Student: A histidine on one of the target's helices lies between two aromatic rings of an antibody Fv. The target is an HTH arsR-type domain-containing protein from Lactobacillales.

Target: MTYESYAKIAKALSEPKRVKILDMLSCGEMCACDILEHFDFTQPTLSHHIKVLTEAGMVTSEKKGTWHHYSLNEETAKQYIQETVHLLTHAADCICIKEGNKTDKTNLGVLQ

Starting Fv: VH: QVQLQQSGAELVKPGASVKLSCKASGYTSTGYSFYWVKQRPGQGLEWIGEIFPKYGETNFNEKFKSKATLTVDKSSSTAYMQLSSLTSEDSAVYYCTRPGSGGYWGQGTLVTVSA VL: DIQMTQSPASLSVSVGETVTITCRASENIDNRLAWYQQKQGKSPQLLVYAASNLADGVPSRFSGSGSGTQYSLKINSLQSEDFGSYYCQHHRSFPRTFGGGTKLEIK

Predicted starting complex, target first:
Amino acid sequence: MTYESYAKIAKALSEPKRVKILDMLSCGEMCACDILEHFDFTQPTLSHHIKVLTEAGMVTSEKKGTWHHYSLNEETAKQYIQETVHLLTHAADCICIKEGNKTDKTNLGVLQ
Amino acid sequence: QVQLQQSGAELVKPGASVKLSCKASGYTSTGYSFYWVKQRPGQGLEWIGEIFPKYGETNFNEKFKSKATLTVDKSSSTAYMQLSSLTSEDSAVYYCTRPGSGGYWGQGTLVTVSA
Amino acid sequence: DIQMTQSPASLSVSVGETVTITCRASENIDNRLAWYQQKQGKSPQLLVYAASNLADGVPSRFSGSGSGTQYSLKINSLQSEDFGSYYCQHHRSFPRTFGGGTKLEIK
Repeated sequence: MTYESYAKIAKALSEPKRVKILDMLSCGEMCACDILEHFDFTQPTLSHHIKVLTEAGMVTSEKKGTWHHYSLNEETAKQYIQETVHLLTHAADCICIKEGNKTDKTNLGVLQ
Repeated sequence: QVQLQQSGAELVKPGASVKLSCKASGYTSTGYSFYWVKQRPGQGLEWIGEIFPKYGETNFNEKFKSKATLTVDKSSSTAYMQLSSLTSEDSAVYYCTRPGSGGYWGQGTLVTVSA
Repeated sequence: DIQMTQSPASLSVSVGETVTITCRASENIDNRLAWYQQKQGKSPQLLVYAASNLADGVPSRFSGSGSGTQYSLKINSLQSEDFGSYYCQHHRSFPRTFGGGTKLEIK
């Protein structure tokens, strides 16, 4: 995962409505029709939010009959969780260590 | 199979409160709102409000905002509606329903407010 | 609040006839409308979602149509099991609201 791809996911998650859509999809695949029943926004607005999520790789789409069905991309979600843990915790491969700086693990809060 | 099982009939006195329950099964309840609907005898349907289980986010018909309190217990997949300061106008069947193309409704709970 | 004006309020018809029930929304609801059937003493049952899509298990003699502020439910070749009450409901905005209902009686 690159800094660019990580940042794109983070930007996609910066909108509370998109976070709610992901939360709904964490419970299973949903059609656009069912998602819309939980919001006041229009179908074009839903399509925009889904596009942001799919371009970030967090959501997959499949057309089934009249309606698009959306699913959480579990592989991307797993990678994002793992990279978030890596970026926010002290690690042996810290970028500062490659520049000769010593990182003291005894001062780092335990997240692992 | 998706099911919404509601609590049994209630006979209550004016001024009291009652708490109705709606247990969801056959699906992951945190992905869908619970809607509540009122139907007085011989009358139409009124949408009371909704609760989304994750953070308890609610939306109400303003007519019911001071009458109804919505809560959810995610661990038991059970939604609750408390009706306060009951009057004879609150005598009705109350339904819980899941929004969407599946069309799932509970069996309804009859509330009778009688002196 | 979006108001749903449903007509007719009641209708007496014979088996085999074709029935049309209408709902008018006070503003554009972008096809975010459902139709429900309620038989005496039972919970409502979904017939149509998103204005024109039949719910699973609903006979093809039922159909929904319309757009904007005007919507219809049509029942072709009415069967004896079709009598009861019919309601429209929008989900365009909060609060959701129902139409006043149509009582369908067998003549």

Tutor: That is H38, flanked by heavy-chain Y32 and F52. Numbering is sequential along each chain, and residues without a chain label are the target's. All structures and binding effects here are computed, with nothing measured.

Student: What happens with heavy-chain E57Y plus light-chain F94N?

Tutor: The glutamate forms a salt bridge with K20, while the phenylalanine rests against F39 and D40 and bonds to D40 through its backbone. The mutant is predicted to bind far worse, with no reliable pose. Losing either the charge pair or the packing could be responsible.

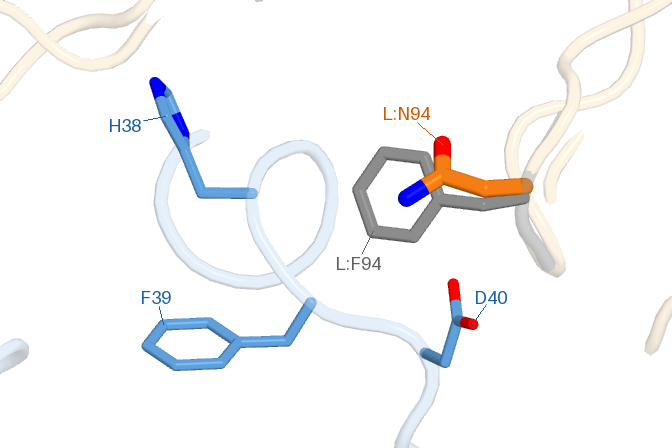
Light-chain F94N is overlaid on the earlier pose near H38, F39 and D40, with the old side chain gray, the new orange and target residues blue. Throughout, dashed lines are the polar contacts of just the one model drawn; the description keeps to bonds found in a majority of the models.

Student: And heavy-chain F52I?

Tutor: That ring lies against K20, M24 and H38. The modelled interaction gets much weaker, and the antibody's placement becomes uncertain. Isoleucine is hydrophobic too, so the ring's broad, flat shape probably matters.

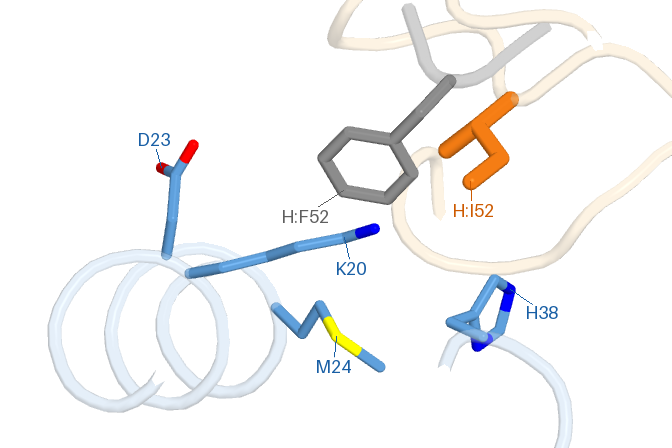
Heavy-chain F52I is shown with K20, D23, M24 and H38.

Student: What about heavy-chain G31F?

Tutor: The glycine only grazes M24, C27, M30 and H38. This mutant underperforms badly in silico. It has no dependable pose, perhaps because a ring cannot fit there.

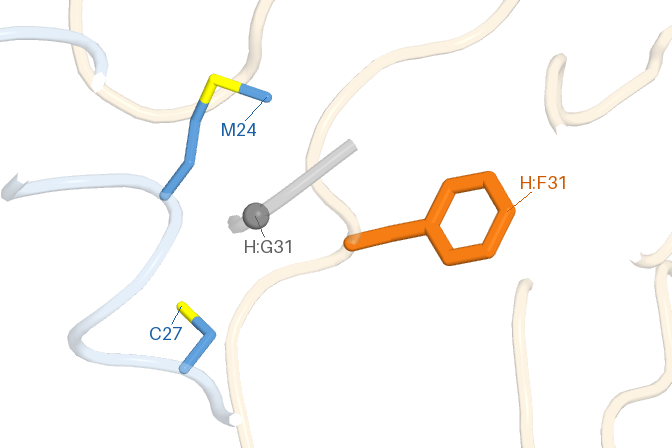
Heavy-chain G31F is overlaid on the earlier pose beside M24 and C27.

Student: Heavy-chain F52E with light-chain R32G?

Tutor: The ring covers K20, M24 and H38; the arginine touches L36 and hydrogen-bonds to the backbone of L36, F39 and F41. Predicted binding is far worse, leaving no trustworthy contacts. Both substitutions remove well-connected side chains, so either could be at fault.

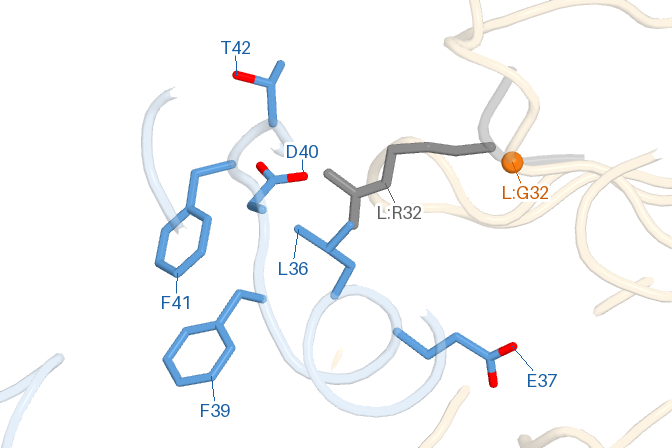
Light-chain R32G appears with L36, E37, F39, D40, F41 and T42.

Student: How about heavy-chain S33P with light-chain H91R?

Tutor: The serine's backbone bonds to H38, and the antibody's histidine leans on E37. The modelled interaction weakens sharply, without a settled pose. Proline lacks a backbone NH and may break that bond, though the longer arginine could also crowd E37.

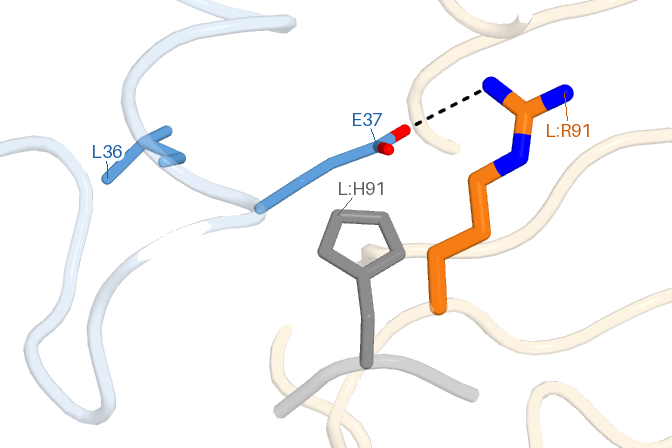
Light-chain H91R is shown beside L36 and E37.

Student: What does heavy-chain Y32F do?

Tutor: The tyrosine sits against M30 and H38. Predicted binding is essentially unchanged, so the starting Fv remains the working design. Phenylalanine keeps both contacts and also touches D34, suggesting that the hydroxyl contributes little.

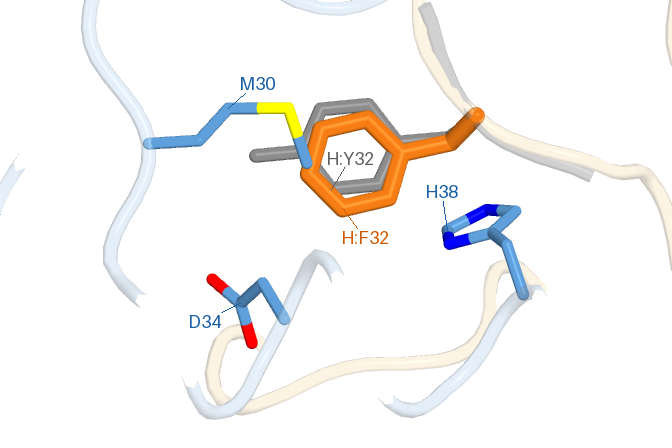
Heavy-chain Y32F appears with M30, D34 and H38.

Student: And heavy-chain K54S?

Tutor: The lysine lies against D23 in a salt bridge. The mutant is predicted to bind better and becomes the working design. Serine hydrogen-bonds to D23 instead, and a short side chain may cost less to hold still than a flexible lysine.

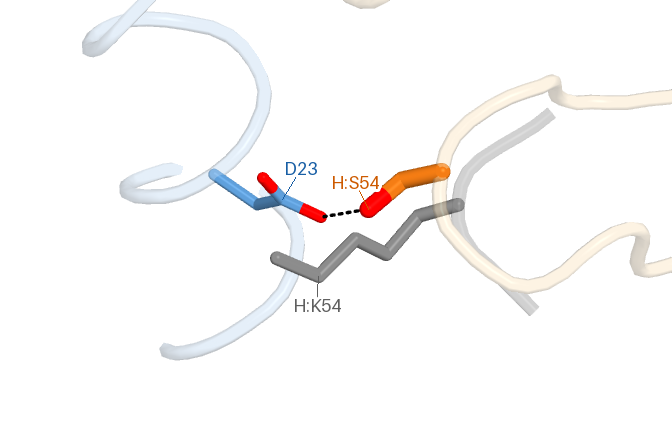
Heavy-chain K54S is shown beside D23.

Student: Heavy-chain S33R together with heavy-chain F52S?

Tutor: Both original residues meet H38, and the ring also reaches K20 and M24. This pair greatly underperforms the working design in silico and has no clear placement. Losing the ring could suffice, but the arginine's effect cannot be separated.

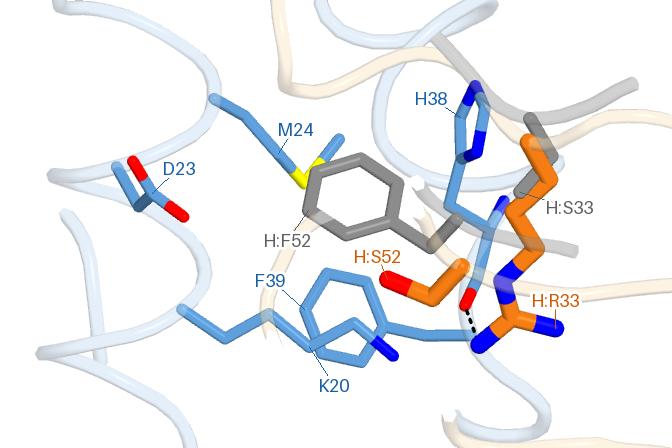
Heavy-chain S33R and F52S appear with K20, D23, M24, H38 and F39.

Student: What about light-chain R32D?

Tutor: The arginine bonds to the backbone of L36, F39 and F41. The modelled interaction gets far weaker, and no credible pose emerges. Aspartate cannot donate hydrogen bonds to backbone carbonyls, and nearby D40 may repel it.

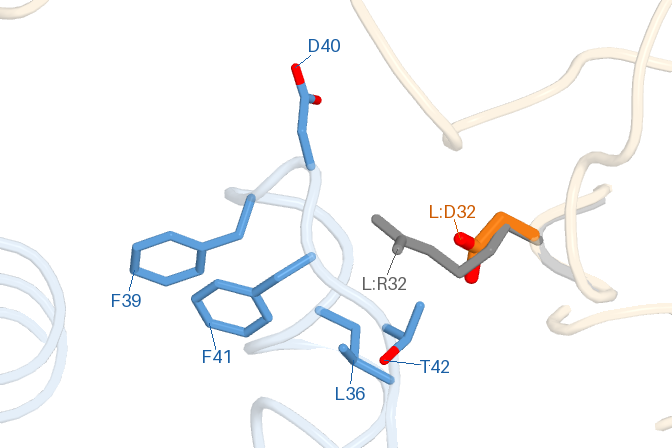
Light-chain R32D is overlaid on the earlier pose near L36, F39, D40, F41 and T42.

Student: Suppose heavy-chain S33P comes with heavy-chain F52Q?

Tutor: That replaces the serine bonded to H38 and the ring spanning K20, M24 and H38. The mutant is predicted to bind much worse. Its contacts are unresolved, but both substitutions plausibly disturb the hold on H38.

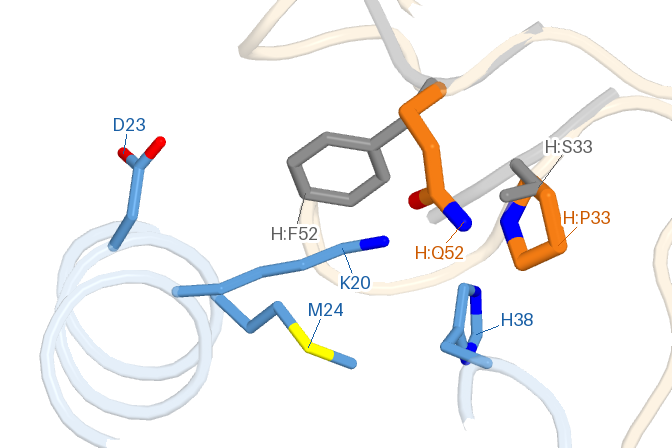
Heavy-chain F52Q and S33P are overlaid on the earlier pose near K20, D23, M24 and H38.

Student: And heavy-chain F52R alone?

Tutor: Again the ring on K20, M24 and H38 goes. The mutant underperforms in silico, though less severely. Arginine keeps the K20 contact and forms a salt bridge with D23, which apparently cannot repay the lost packing on M24 and H38.

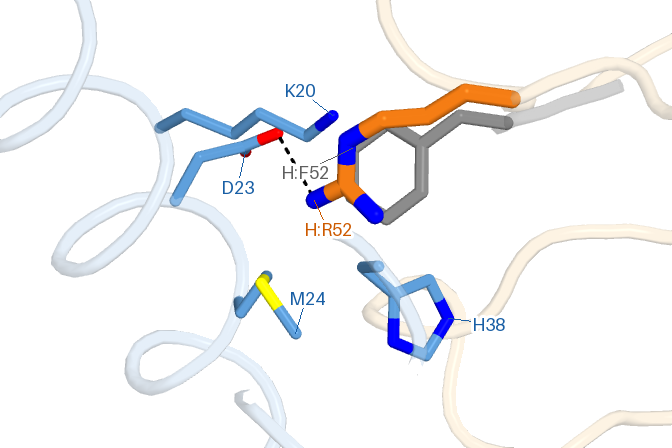
Heavy-chain F52R is shown with K20, D23, M24 and H38.

Student: What of heavy-chain S54N plus heavy-chain G100R?

Tutor: The serine bonds to D23, and the glycine brushes D34 and E37. The modelled interaction gets weaker. Asparagine retains the D23 bond and arginine pairs with D34, but heavy-chain S101 shifts its hydrogen bonds from D34 to E37, and heavy-chain T28 leaves C27. The arginine may be displacing its neighbour, although neither substitution is isolated.

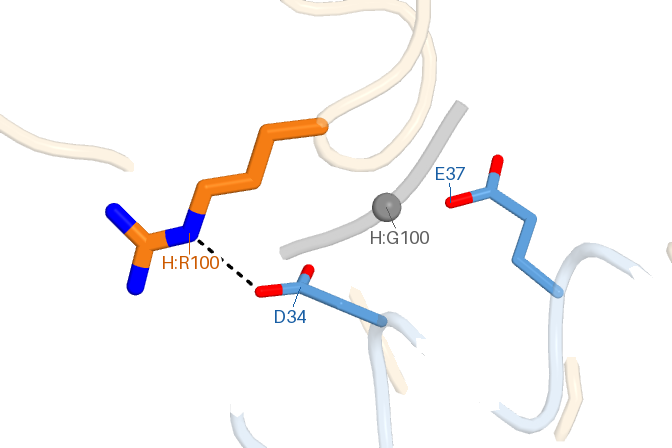
Heavy-chain G100R appears beside D34 and E37.

Student: Heavy-chain Y35F with heavy-chain S54T?

Tutor: The tyrosine bonds to the backbone of E37, the serine to D23. This mutant outperforms the working design in silico, and both substitutions carry forward. Threonine keeps the D23 bond and adds packing there, while phenylalanine scarcely reaches E37. Light-chain N53 gains contact with W67, and heavy-chain E57 loses its salt bridge to K20. Closer packing may outweigh the lost polar contacts, but the credit belongs to the pair.

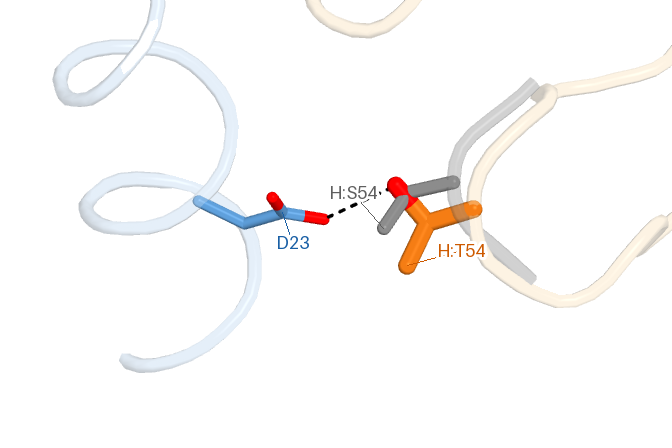
Heavy-chain S54T is shown beside D23.

Student: How does heavy-chain Y32F fare alongside light-chain D30N?

Tutor: The tyrosine now rests on M30, and the aspartate skims T42. The mutant is predicted to bind far worse, with no reliable pose. The earlier contacts don't explain this. Heavy-chain Y32F alone is neutral in the starting Fv, so the cause could be the light-chain substitution, the combination or the changed background.

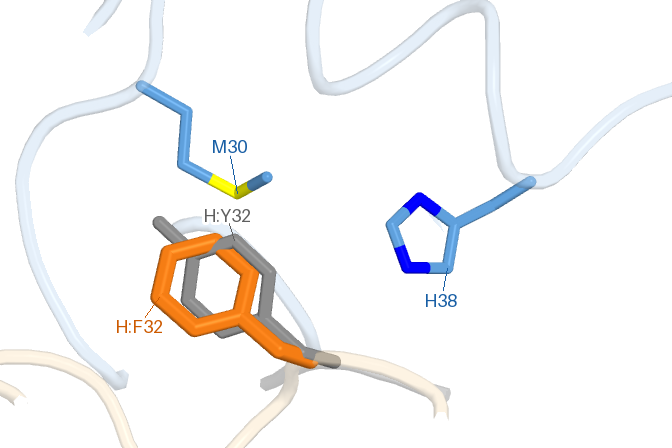
Heavy-chain Y32F is overlaid on the earlier pose near M30 and H38.

Student: And heavy-chain G100A?

Tutor: The glycine makes only glancing contact with D34 and E37. With alanine, the modelled interaction weakens, even though the methyl meets D34 and heavy-chain Y32 regains H38. Together with the arginine mutant, this suggests that the loop needs glycine's small size or backbone freedom.

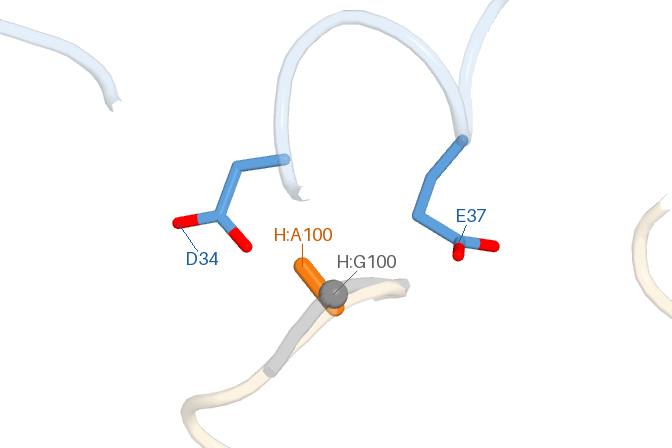
Heavy-chain G100A appears with D34 and E37.

Student: What about heavy-chain G31S with light-chain R32Q?

Tutor: The glycine lies loosely by M24, C27, M30 and H38; the arginine bonds to the backbone of L36, F39 and F41. The mutant is predicted to bind better and becomes the working design. Serine nestles against M24 and bonds to its backbone, while glutamine keeps only the F41 bond.

Elsewhere, heavy-chain Y32 regains H38, the backbone of heavy-chain G100 bonds to E37, and light-chain R92 meets T42. Light-chain H91 loses a hydrogen bond to E37, and light-chain R96 its salt bridge with D40. Serine probably fits where phenylalanine cannot, and glutamine offers a side-chain donor that glycine and aspartate lack, but their separate contributions are unknown.

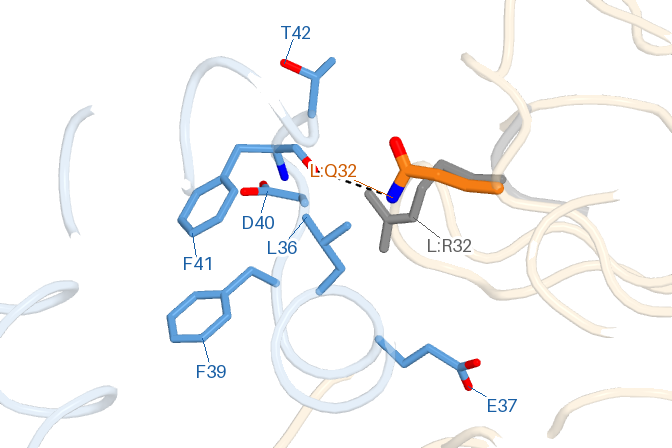
Light-chain R32Q is shown with L36, E37, F39, D40, F41 and T42.

Student: Which design comes out best overall?

Tutor: The one carrying heavy-chain G31S, Y35F and K54T with light-chain R32Q. It is predicted to bind far better than the start, with a confidently modelled interface.

Its sequence: VH: QVQLQQSGAELVKPGASVKLSCKASGYTSTSYSFFWVKQRPGQGLEWIGEIFPTYGETNFNEKFKSKATLTVDKSSSTAYMQLSSLTSEDSAVYYCTRPGSGGYWGQGTLVTVSA VL: DIQMTQSPASLSVSVGETVTITCRASENIDNQLAWYQQKQGKSPQLLVYAASNLADGVPSRFSGSGSGTQYSLKINSLQSEDFGSYYCQHHRSFPRTFGGGTKLEIK

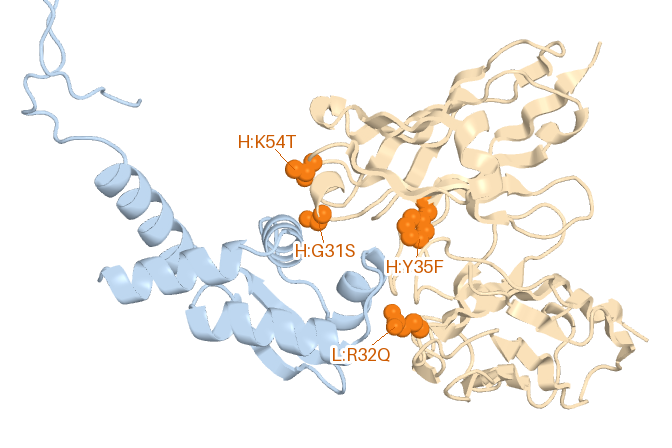
The whole final complex shows the target in pale blue and the antibody in pale orange, with side chains that differ from the start as orange spheres.

Student: So what does this target want from a binder?

Tutor: The predictions favor aromatic rings around H38: phenylalanine at heavy-chain 52, also covering K20 and M24, and tyrosine at heavy-chain 32, reaching M30. They favor small hydroxyl side chains at heavy-chain 54, facing D23, and heavy-chain 31, facing M24, plus a hydrogen-bond donor at light-chain 32 for the backbone of F41. Heavy-chain 35 can do without its hydroxyl. The best model also keeps heavy-chain S33, G100 and S101 bonded to H38, E37 and D34 respectively, light-chain Y49 and A50 against W67, and light-chain R92, F94 and R96 along the stretch from E37 to T42.

The predictions argue against replacing heavy-chain F52 or G100, putting a bulky ring at heavy-chain 31, or placing an acid at light-chain 32. Proline at heavy-chain 33 is suspect, though it appears only in pairs. A new salt bridge looks like a poor trade here when it costs existing packing or hydrogen bonds.